# Editing a nanobody against a Streptomyces peptidase inhibitor family I36 protein

The target was a peptidase inhibitor family I36 protein from Streptomyces.

Target sequence: MTGKFLHSACAATVLTAGLLAGSASSASADSRYGCEWPRVCFYLTQADRNANRPTAAYQDAGYNQTLGPNSRGADSVYNSRNDDIALVRVGTSSVAVCISPNQSQGFDATITITAVRIQYEPSTCPSQLMTWPS

Starting nanobody, numbered sequentially along the chain: EVQLVESGGGVVQPGGSLRLSCAASGFTDDDPVDYWYRQAAGIERELIASIFSSGITDYVDSVKGRFTISRDNSENTMYLQMNSLRAEDTGLYYCARLVLIRGSSLIVVIYWGQGTLVTVSS

This is the structural model for those sequences.
């Protein structure tokens, strides 16, 4: 009896939550700046970030990914993941900028970011500047 | 005002050695990454060596075993020891420093020196 009532209440709540789902805001850290879990989101300009409009996003982990025209040279990056770091390569150098879970990182106009690598470990950045893995 | 100033460039014969210096001033970041780049005529600027604040170094293949990057934190100066110089090492050598600037937001920035000329000719 309790299970049937909960199903009926859940169904009515789901219909009301269908209306409330239209009001669901992305207030959690995982969905900031228009960037939903498990993405690492790139913003070519500050205006893009202010509009919550990622210009590119990546979610595959464990290998180096070259940035395309909508992510290369982005002004900022947001990591929506909870337990995974994102490494972002600076130019052609051996330097990676490490972005911890639920953190964002800005880049001055003197910096062109060129690649991203999402890693399952470590679960947070041991240093903000690391060697770019080859 | 931050500043990077290179010195030690000059003319040297093939097989010779030079030591370049880069004096840093006005920086407040404790954890920079320092670089040497070079630029030959008609070519884009090429990264040749890097050194992390931890002392970890990296080199491009064309200079490995011949060039050594180092840093003296007490003097705020980094160096490039260049041995076994070749004609193709001729160019303008730049030091650069990558830092994080902490304010209302965290921003990665790179600063450049003016360059010092190295000429390898017989």
């Amino acid at each position: 009896m309790t299970g049937k009532f909960l199903h009926s209440a859940c169904a009515a709540t789901v219909l009301t939550a269908g209306l409330l789902a239209g009001s669901a805001s992305s207030a959690s850290a995982d969905s900031r700046y228009g960037c939903e879990w498990p993405r690492v989101c790139f913003y070519l300009t500050q205006a893009d970030r202010n509009a919550n409009r990622p210009t590119a996003a990546y979610q595959d982990a464990g290998y180096n990914q070259t940035l395309g025209p909508n992510s290369r040279g982005a002004d900022s990056v947001y990591n929506s993941r909870n337990d995974d770091i994102a490494l972002v390569r600076v130019g052609t150098s051996s330097v990676a900028v490490c972005i911890s879970p639920n953190q964002s990182q800005g880049f001055d106009a003197t910096i062109t970011i060129t690649a991203v690598r999402i890693q399952y470990e470590p679960s947070t950045c041991p240093s903000q500047l690391m060697t770019w893995p080859s | 005002e931050v500043q990077l100033v290179e010195s030690g460039g000059g003319v040297v014969q093939p097989g010779g050695s030079l030591r370049l210096s880069c004096a840093a001033s006005g920086f407040t970041d404790d954890d920079p990454v320092d670089y040497w780049y070079r630029q030959a005529a008609g070519i884009e600027r090429e990264l040749i060596a890097s050194i992390f604040s931890s002392g970890i170094t990296d080199y491009v293949d064309s200079v490995k075993g011949r060039f050594t990057i180092s840093r003296d934190n007490s003097e705020n100066t980094m160096y490039l020891q260049m041995n076994s110089l070749r004609a193709e090492d001729t160019g303008l050598y730049y030091c650069a420093r990558l830092v994080l600037i902490r304010g209302s937001s965290l921003i990665v920035v790179i600063y450049w020196g003016q360059g010092t000329l190295v000429t390898v000719s017989s």

Every structure and binding outcome here is a prediction from a modeled interface, not a measurement.

## Round 1: Ile107Thr

Ile107Thr, in CDR3, was predicted to be a neutral change, and the starting design remained the parent. Both side chains lay against target Gly106, Phe107 and Asp108, suggesting that a smaller, more polar β-branched residue sufficed. Elsewhere, binder Arg102 lost its hydrogen bond to target Gln128 at no apparent cost.

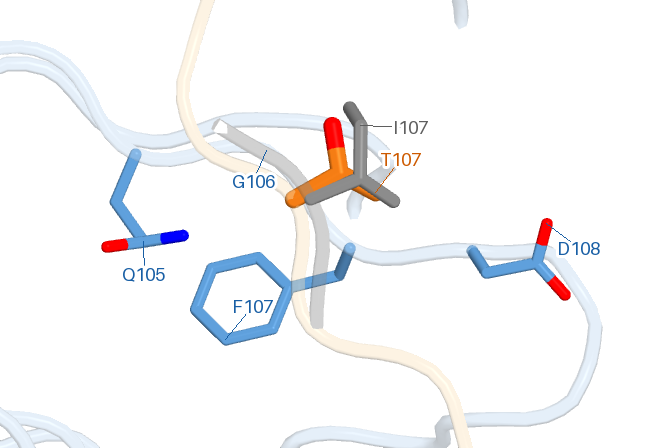
Ile107Thr, with the old side chain in gray, the new one in orange and target Gln105, Gly106, Phe107 and Asp108 in blue. Dashes in these pictures mark polar contacts in a single prediction; the text goes by what most predictions agree on, which may be fewer bonds.

## Round 2: Leu100Trp

The predicted outcome of Leu100Trp, also in CDR3, was a large loss of binding. Tryptophan kept leucine's contacts with target Gln128 and Leu129 and reached target Val97 and Gln105 as well. The binder's Arg102 hydrogen bond disappeared again, but that had been harmless before. The contacts did not explain the loss, although the bulky indole may have fitted poorly.

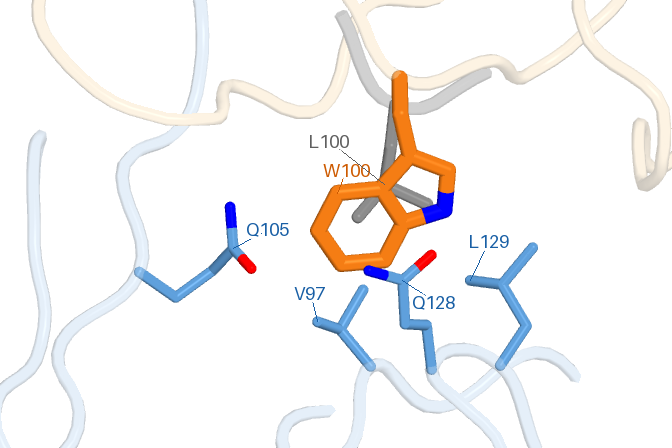
Leu100Trp beside target Val97, Gln105, Gln128 and Leu129.

## Round 3: Asp58Asn

With Asp58Asn applied in CDR2, modeled binding was maintained, and the parent was kept. Asparagine still rested against target Ser94 but lacked aspartate's hydrogen bond to it, and binder Arg102 again released target Gln128. Neither the charge at position 58 nor its hydrogen bond seemed essential.

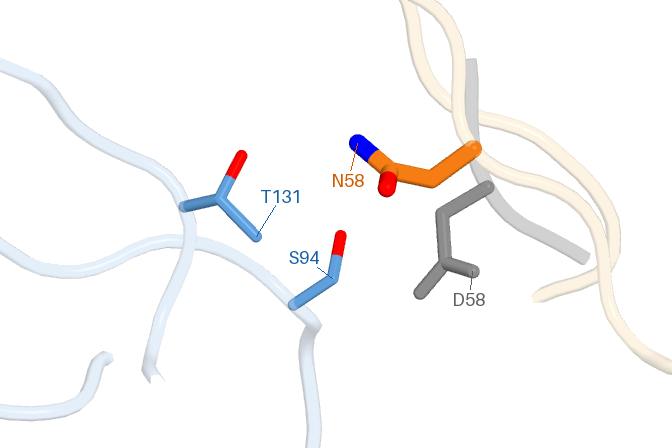
Asp58Asn near target Ser94 and Thr131.

## Round 4: Asp31Glu/Leu106Gln/Val108Ala

Once Asp31Glu/Leu106Gln/Val108Ala went ahead, the parent was outperformed in predicted binding, and this variant replaced it.

Binder positions 106 and 108 lay in a stretch of CDR3 that paired, backbone to backbone, with target Gly106 in a strand and Asp108 just beyond it. The pairing survived. Glutamine at 106 hydrogen-bonded to target Gln105 and Gln128, offering these polar neighbors an amide that leucine lacked. Alanine at 108 still touched target Phe107 but gave up valine's contacts with target Val97, Gln105 and Ile111, possibly letting the backbones settle more comfortably.

In CDR1, Glu31 only grazed the target, as aspartate had. Binder Leu98 and Ile110 lost packing against target Val90 and Thr110, respectively. No single edit could be credited with the gain.

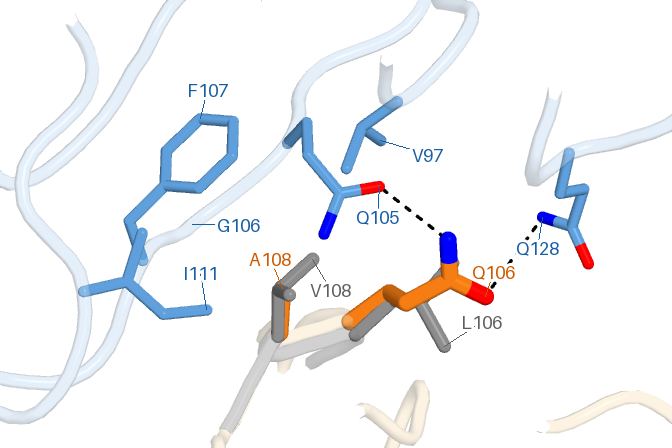
Val108Ala and Leu106Gln with target Val97, Gln105, Gly106, Phe107, Ile111 and Gln128.

## Round 5: Glu31Arg/Gln106Leu/Ala108Gly

With Glu31Arg/Gln106Leu/Ala108Gly in place, the binder was predicted to underperform the parent by a wide margin. Leucine at 106 forfeited the hydrogen bond to target Gln128, glycine at 108 lost the packing against target Phe107, and arginine at 31 scarcely reached the target. The backbone pairing persisted, though glycine's flexibility may have made it costlier to form.

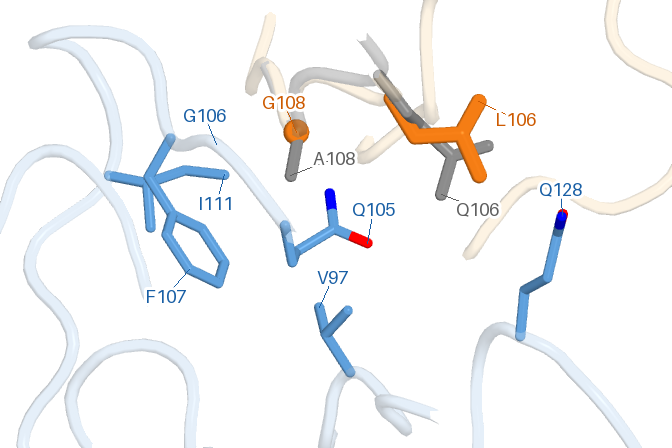
Ala108Gly and Gln106Leu with target residues including Gln105, Gly106, Phe107 and Gln128.

## Round 6: Phe52Trp/Asp58His/Ile110Phe

Phe52Trp/Asp58His/Ile110Phe was computed to give a worse binder. In CDR2, tryptophan covered the same target residues as phenylalanine (Val95, Leu129, Met130 and Thr131), while histidine lost the hydrogen bond to target Ser94. In CDR3, phenylalanine added packing against target Thr110. Binder Val33 drew away from target Leu129, so the three larger side chains may together have disturbed the fit.

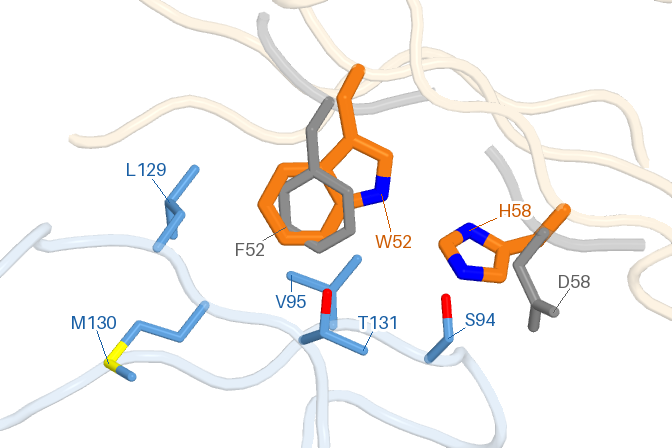
Phe52Trp and Asp58His beside target Ser94, Val95, Leu129, Met130 and Thr131.

## Round 7: Val33Phe/Ser50Leu/Gln106Thr

The outcome of Val33Phe/Ser50Leu/Gln106Thr for modeled engagement of the target was a loss. Phenylalanine in CDR1 kept contact with target Val95 but not Leu129, and leucine in CDR2 merely brushed the target around Ser94. Threonine at 106 retained the backbone hydrogen bonds but was apparently too short to bridge target Gln105 and Gln128. Any of the three could have contributed.

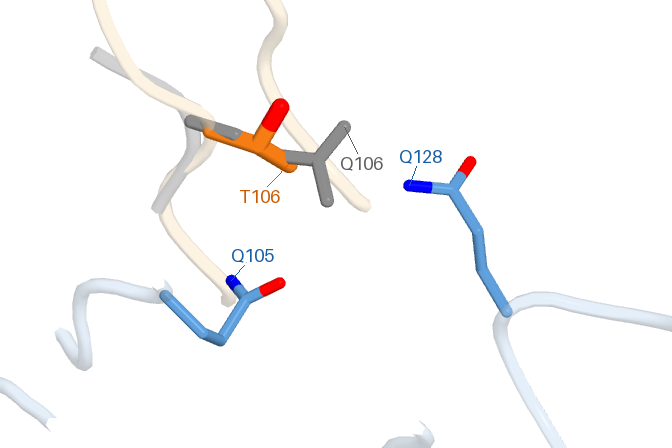
Gln106Thr near target Gln105 and Gln128.

## Round 8: Pro32Tyr

With Pro32Tyr applied in CDR1, predicted binding was enhanced, and the variant became the parent. Tyrosine, like proline, made only glancing contact with target Leu129. Its neighbor, binder Glu31, now packed against target Ser127 and Gln128 and hydrogen-bonded to the latter's backbone, while binder Phe52 lost contact with target Thr131.

The benefit was therefore probably indirect. Proline restricts the backbone, and replacing it may have let CDR1 bring Glu31 up to this target loop.

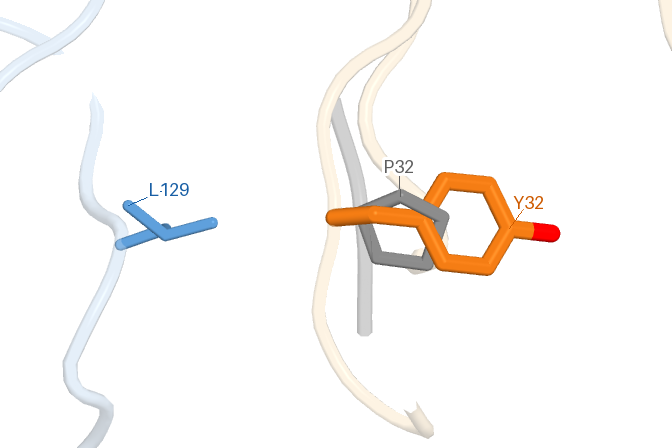
Pro32Tyr near target Leu129.

## Round 9: Ser50Glu/Phe52Tyr/Ile56Tyr

When Ser50Glu/Phe52Tyr/Ile56Tyr went ahead in CDR2, the parent was matched in predicted binding and stayed in place. Glutamate hydrogen-bonded to target Ser93 and Ser94, and tyrosine at 52 to target Ser94 and the Val95 backbone. Position 56 remained peripheral. In exchange, position 52 left target Leu129 and Met130, and binder Asp58 lost its hydrogen bond. The polar gains seemed only to offset these losses.

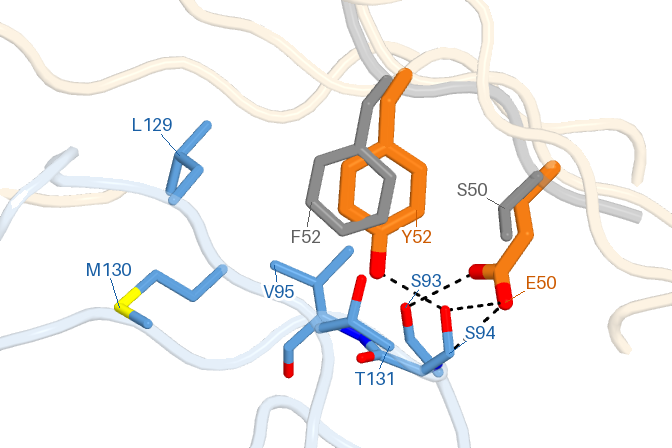
Phe52Tyr and Ser50Glu with target residues including Ser93, Ser94, Val95, Leu129 and Met130.

## Round 10: Glu31Arg

Carrying Glu31Arg alone, the binder underperformed the parent in the prediction. Glutamate had lain along target Ser127, Gln128 and Leu129, hydrogen-bonding to the backbone of the last two. Arginine made only a hydrogen bond to target Gln128. A carboxylate can accept hydrogen bonds from backbone amides whereas arginine's side chain donates them, which may explain the preference.

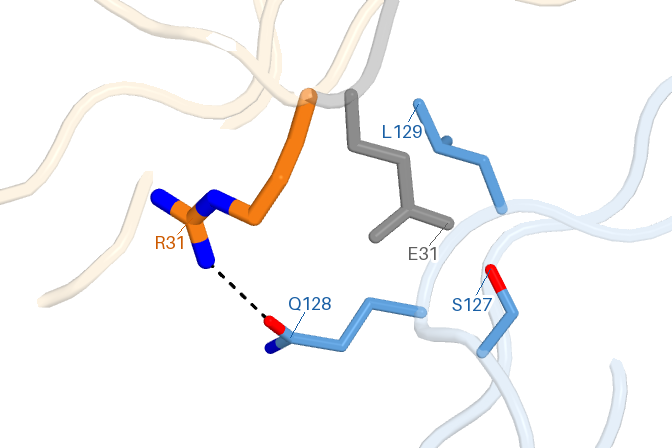
Glu31Arg beside target Ser127, Gln128 and Leu129.

## Round 11: Glu31Tyr

Glu31Tyr was predicted to make a worse binder. Tyrosine hardly met target Ser127 and Leu129 and formed none of glutamate's hydrogen bonds, while binder Val33 lost contact with target Leu129. The rigid ring appeared to be a poor substitute for a flexible acid against this loop.

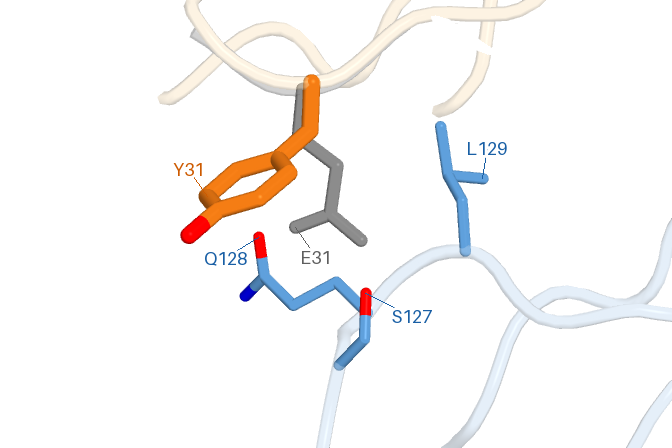
Glu31Tyr beside target Ser127, Gln128 and Leu129.

## Round 12: Leu98Trp/Gln106Asp/Val109Asn

The computed outcome of Leu98Trp/Gln106Asp/Val109Asn, all in CDR3, was a large loss of binding. The variant could not be placed reliably on the target, so its contacts were unknown. In the parent, Leu98 touched target Ile111 and Leu129, Gln106 bridged two target glutamines, and Val109 lay against target Asp108. Crowding at 98 and a shorter, charged side chain at 106 were plausible but unproven causes.

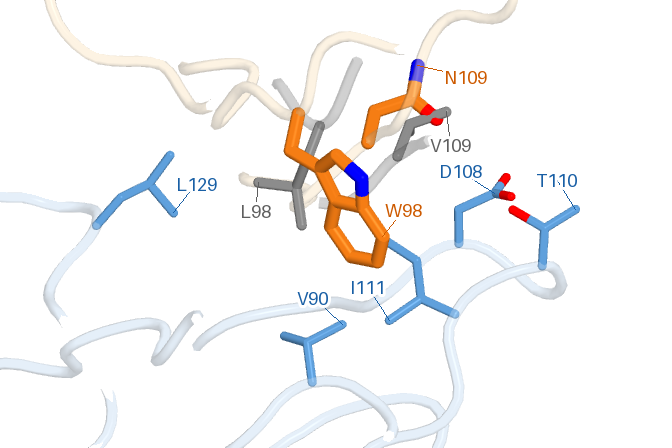
Leu98Trp and Val109Asn with target Val90, Asp108, Thr110, Ile111 and Leu129.

## Round 13: Phe52Trp/Asp58Glu/Ala108Ser

With Phe52Trp/Asp58Glu/Ala108Ser applied, expected binding was reduced. Tryptophan added contact with target Thr131, and serine added a hydrogen bond to target Gln105. Glutamate still hydrogen-bonded to target Ser94 but no longer packed against it, and binder Val33 lost target Leu129. Both variants bearing Trp52 had fared worse, though neither isolated its effect.

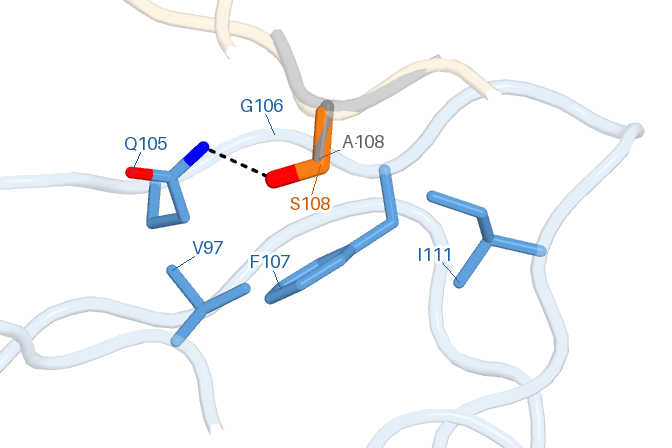
Ala108Ser with target Val97, Gln105, Gly106, Phe107 and Ile111.

## Round 14: Phe52Leu

When Phe52Leu was made, the parent was matched in modeled binding and was retained. Leucine kept contact with target Met130 while giving up target Val95 and Leu129. An aromatic ring thus seemed dispensable on this nonpolar patch, where a smaller hydrophobic side chain served about as well.

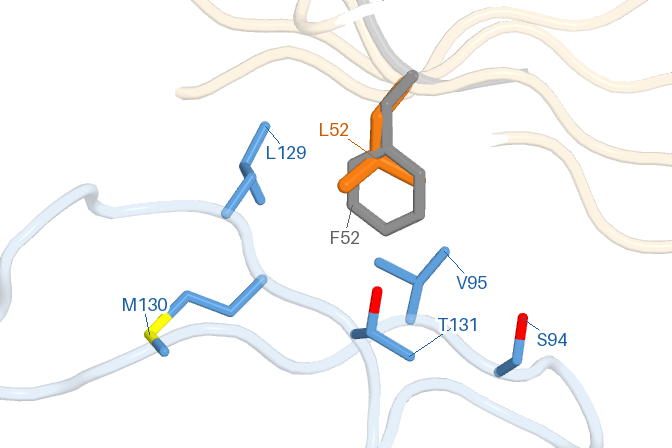
Phe52Leu beside target Ser94, Val95, Leu129, Met130 and Thr131.

## Round 15: Leu98Tyr

With Leu98Tyr in place, the binder fell far below the parent in predicted binding. Tyrosine kept leucine's contacts with target Ile111 and Leu129 and extended to target Val90 and Val97, while binder Val33 lost target Leu129. The ring's partners were all hydrophobic, so crowding them or burying a hydroxyl among them probably cost more than the extra contact returned.

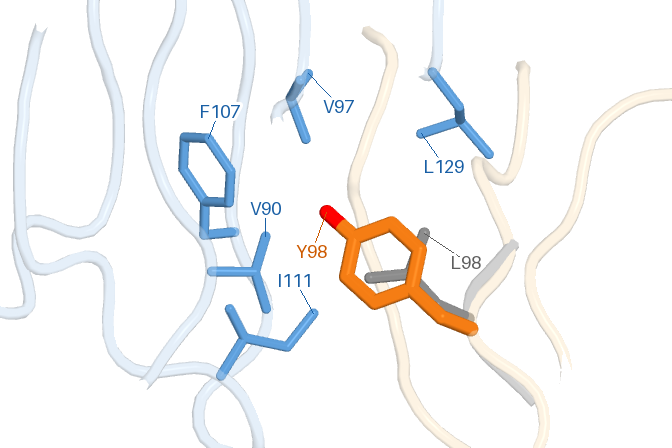
Leu98Tyr among target Val90, Val97, Phe107, Ile111 and Leu129.

## Round 16: Leu98Val

Leu98Val was modeled as giving a worse binder. The shorter valine scarcely reached target Ile111 and Leu129, and new contacts by binder Tyr35, Ser50 and Phe52 did not compensate. Together with the tyrosine and tryptophan variants, this suggested a site suited to leucine's size.

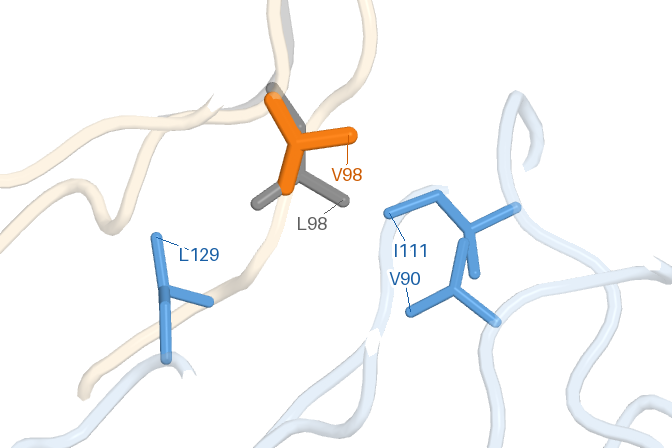
Leu98Val near target Val90, Ile111 and Leu129.

## Round 17: Phe52Tyr

The predicted outcome of Phe52Tyr alone was a loss of binding. Tyrosine hydrogen-bonded to the backbone of target Ser94 and Met130 but no longer touched target Leu129. Leucine had shed that contact harmlessly, so the likelier cost lay in accommodating the hydroxyl and stripping it of water. In round 9, the accompanying edits may have offset this penalty.

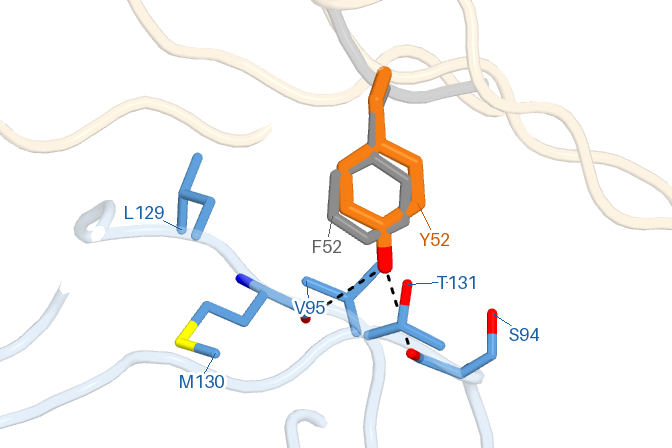
Phe52Tyr beside target Ser94, Val95, Leu129, Met130 and Thr131.

## The final design and the target's preferences

The best design came from round 8 and carried Asp31Glu/Pro32Tyr/Leu106Gln/Val108Ala. It was predicted to bind far better than the starting nanobody, and its interface was modeled with confidence.

Final sequence: EVQLVESGGGVVQPGGSLRLSCAASGFTDDEYVDYWYRQAAGIERELIASIFSSGITDYVDSVKGRFTISRDNSENTMYLQMNSLRAEDTGLYYCARLVLIRGSSQIAVIYWGQGTLVTVSS

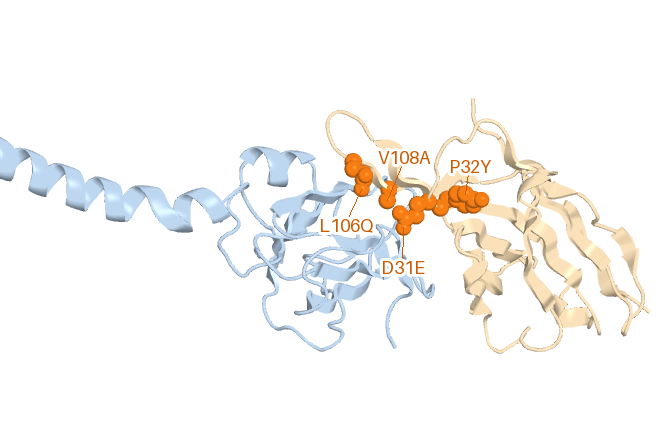
The final complex, with the target in pale blue, the binder in pale orange and the side chains that differ from the start as orange spheres.

The predictions favored a CDR3 whose residues 106 to 110 ran alongside the target, pairing with the backbone of target Gly106 and Asp108. The best combination had glutamine at binder 106, bridging target Gln105 and Gln128, and alanine at binder 108, against target Phe107. In CDR1 they favored Glu31 against the target's Ser127 to Leu129 loop, with tyrosine rather than proline beside it.

Binder Val33, Phe52, Leu98 and Leu100 gathered around target Leu129 and its neighbors, where moderately sized nonpolar side chains did best. Binder position 52 tolerated leucine, and in the starting design 107 tolerated threonine and 58 asparagine.

The predictions disfavored large aromatics at binder 98 and 100, valine at 98, tyrosine on its own at 52, and arginine or tyrosine at 31. Combined edits argued less directly against tryptophan at 52, glycine at 108 and replacing Gln106. Throughout, they favored side chains of suitable size and polarity over those that merely touched more of the target.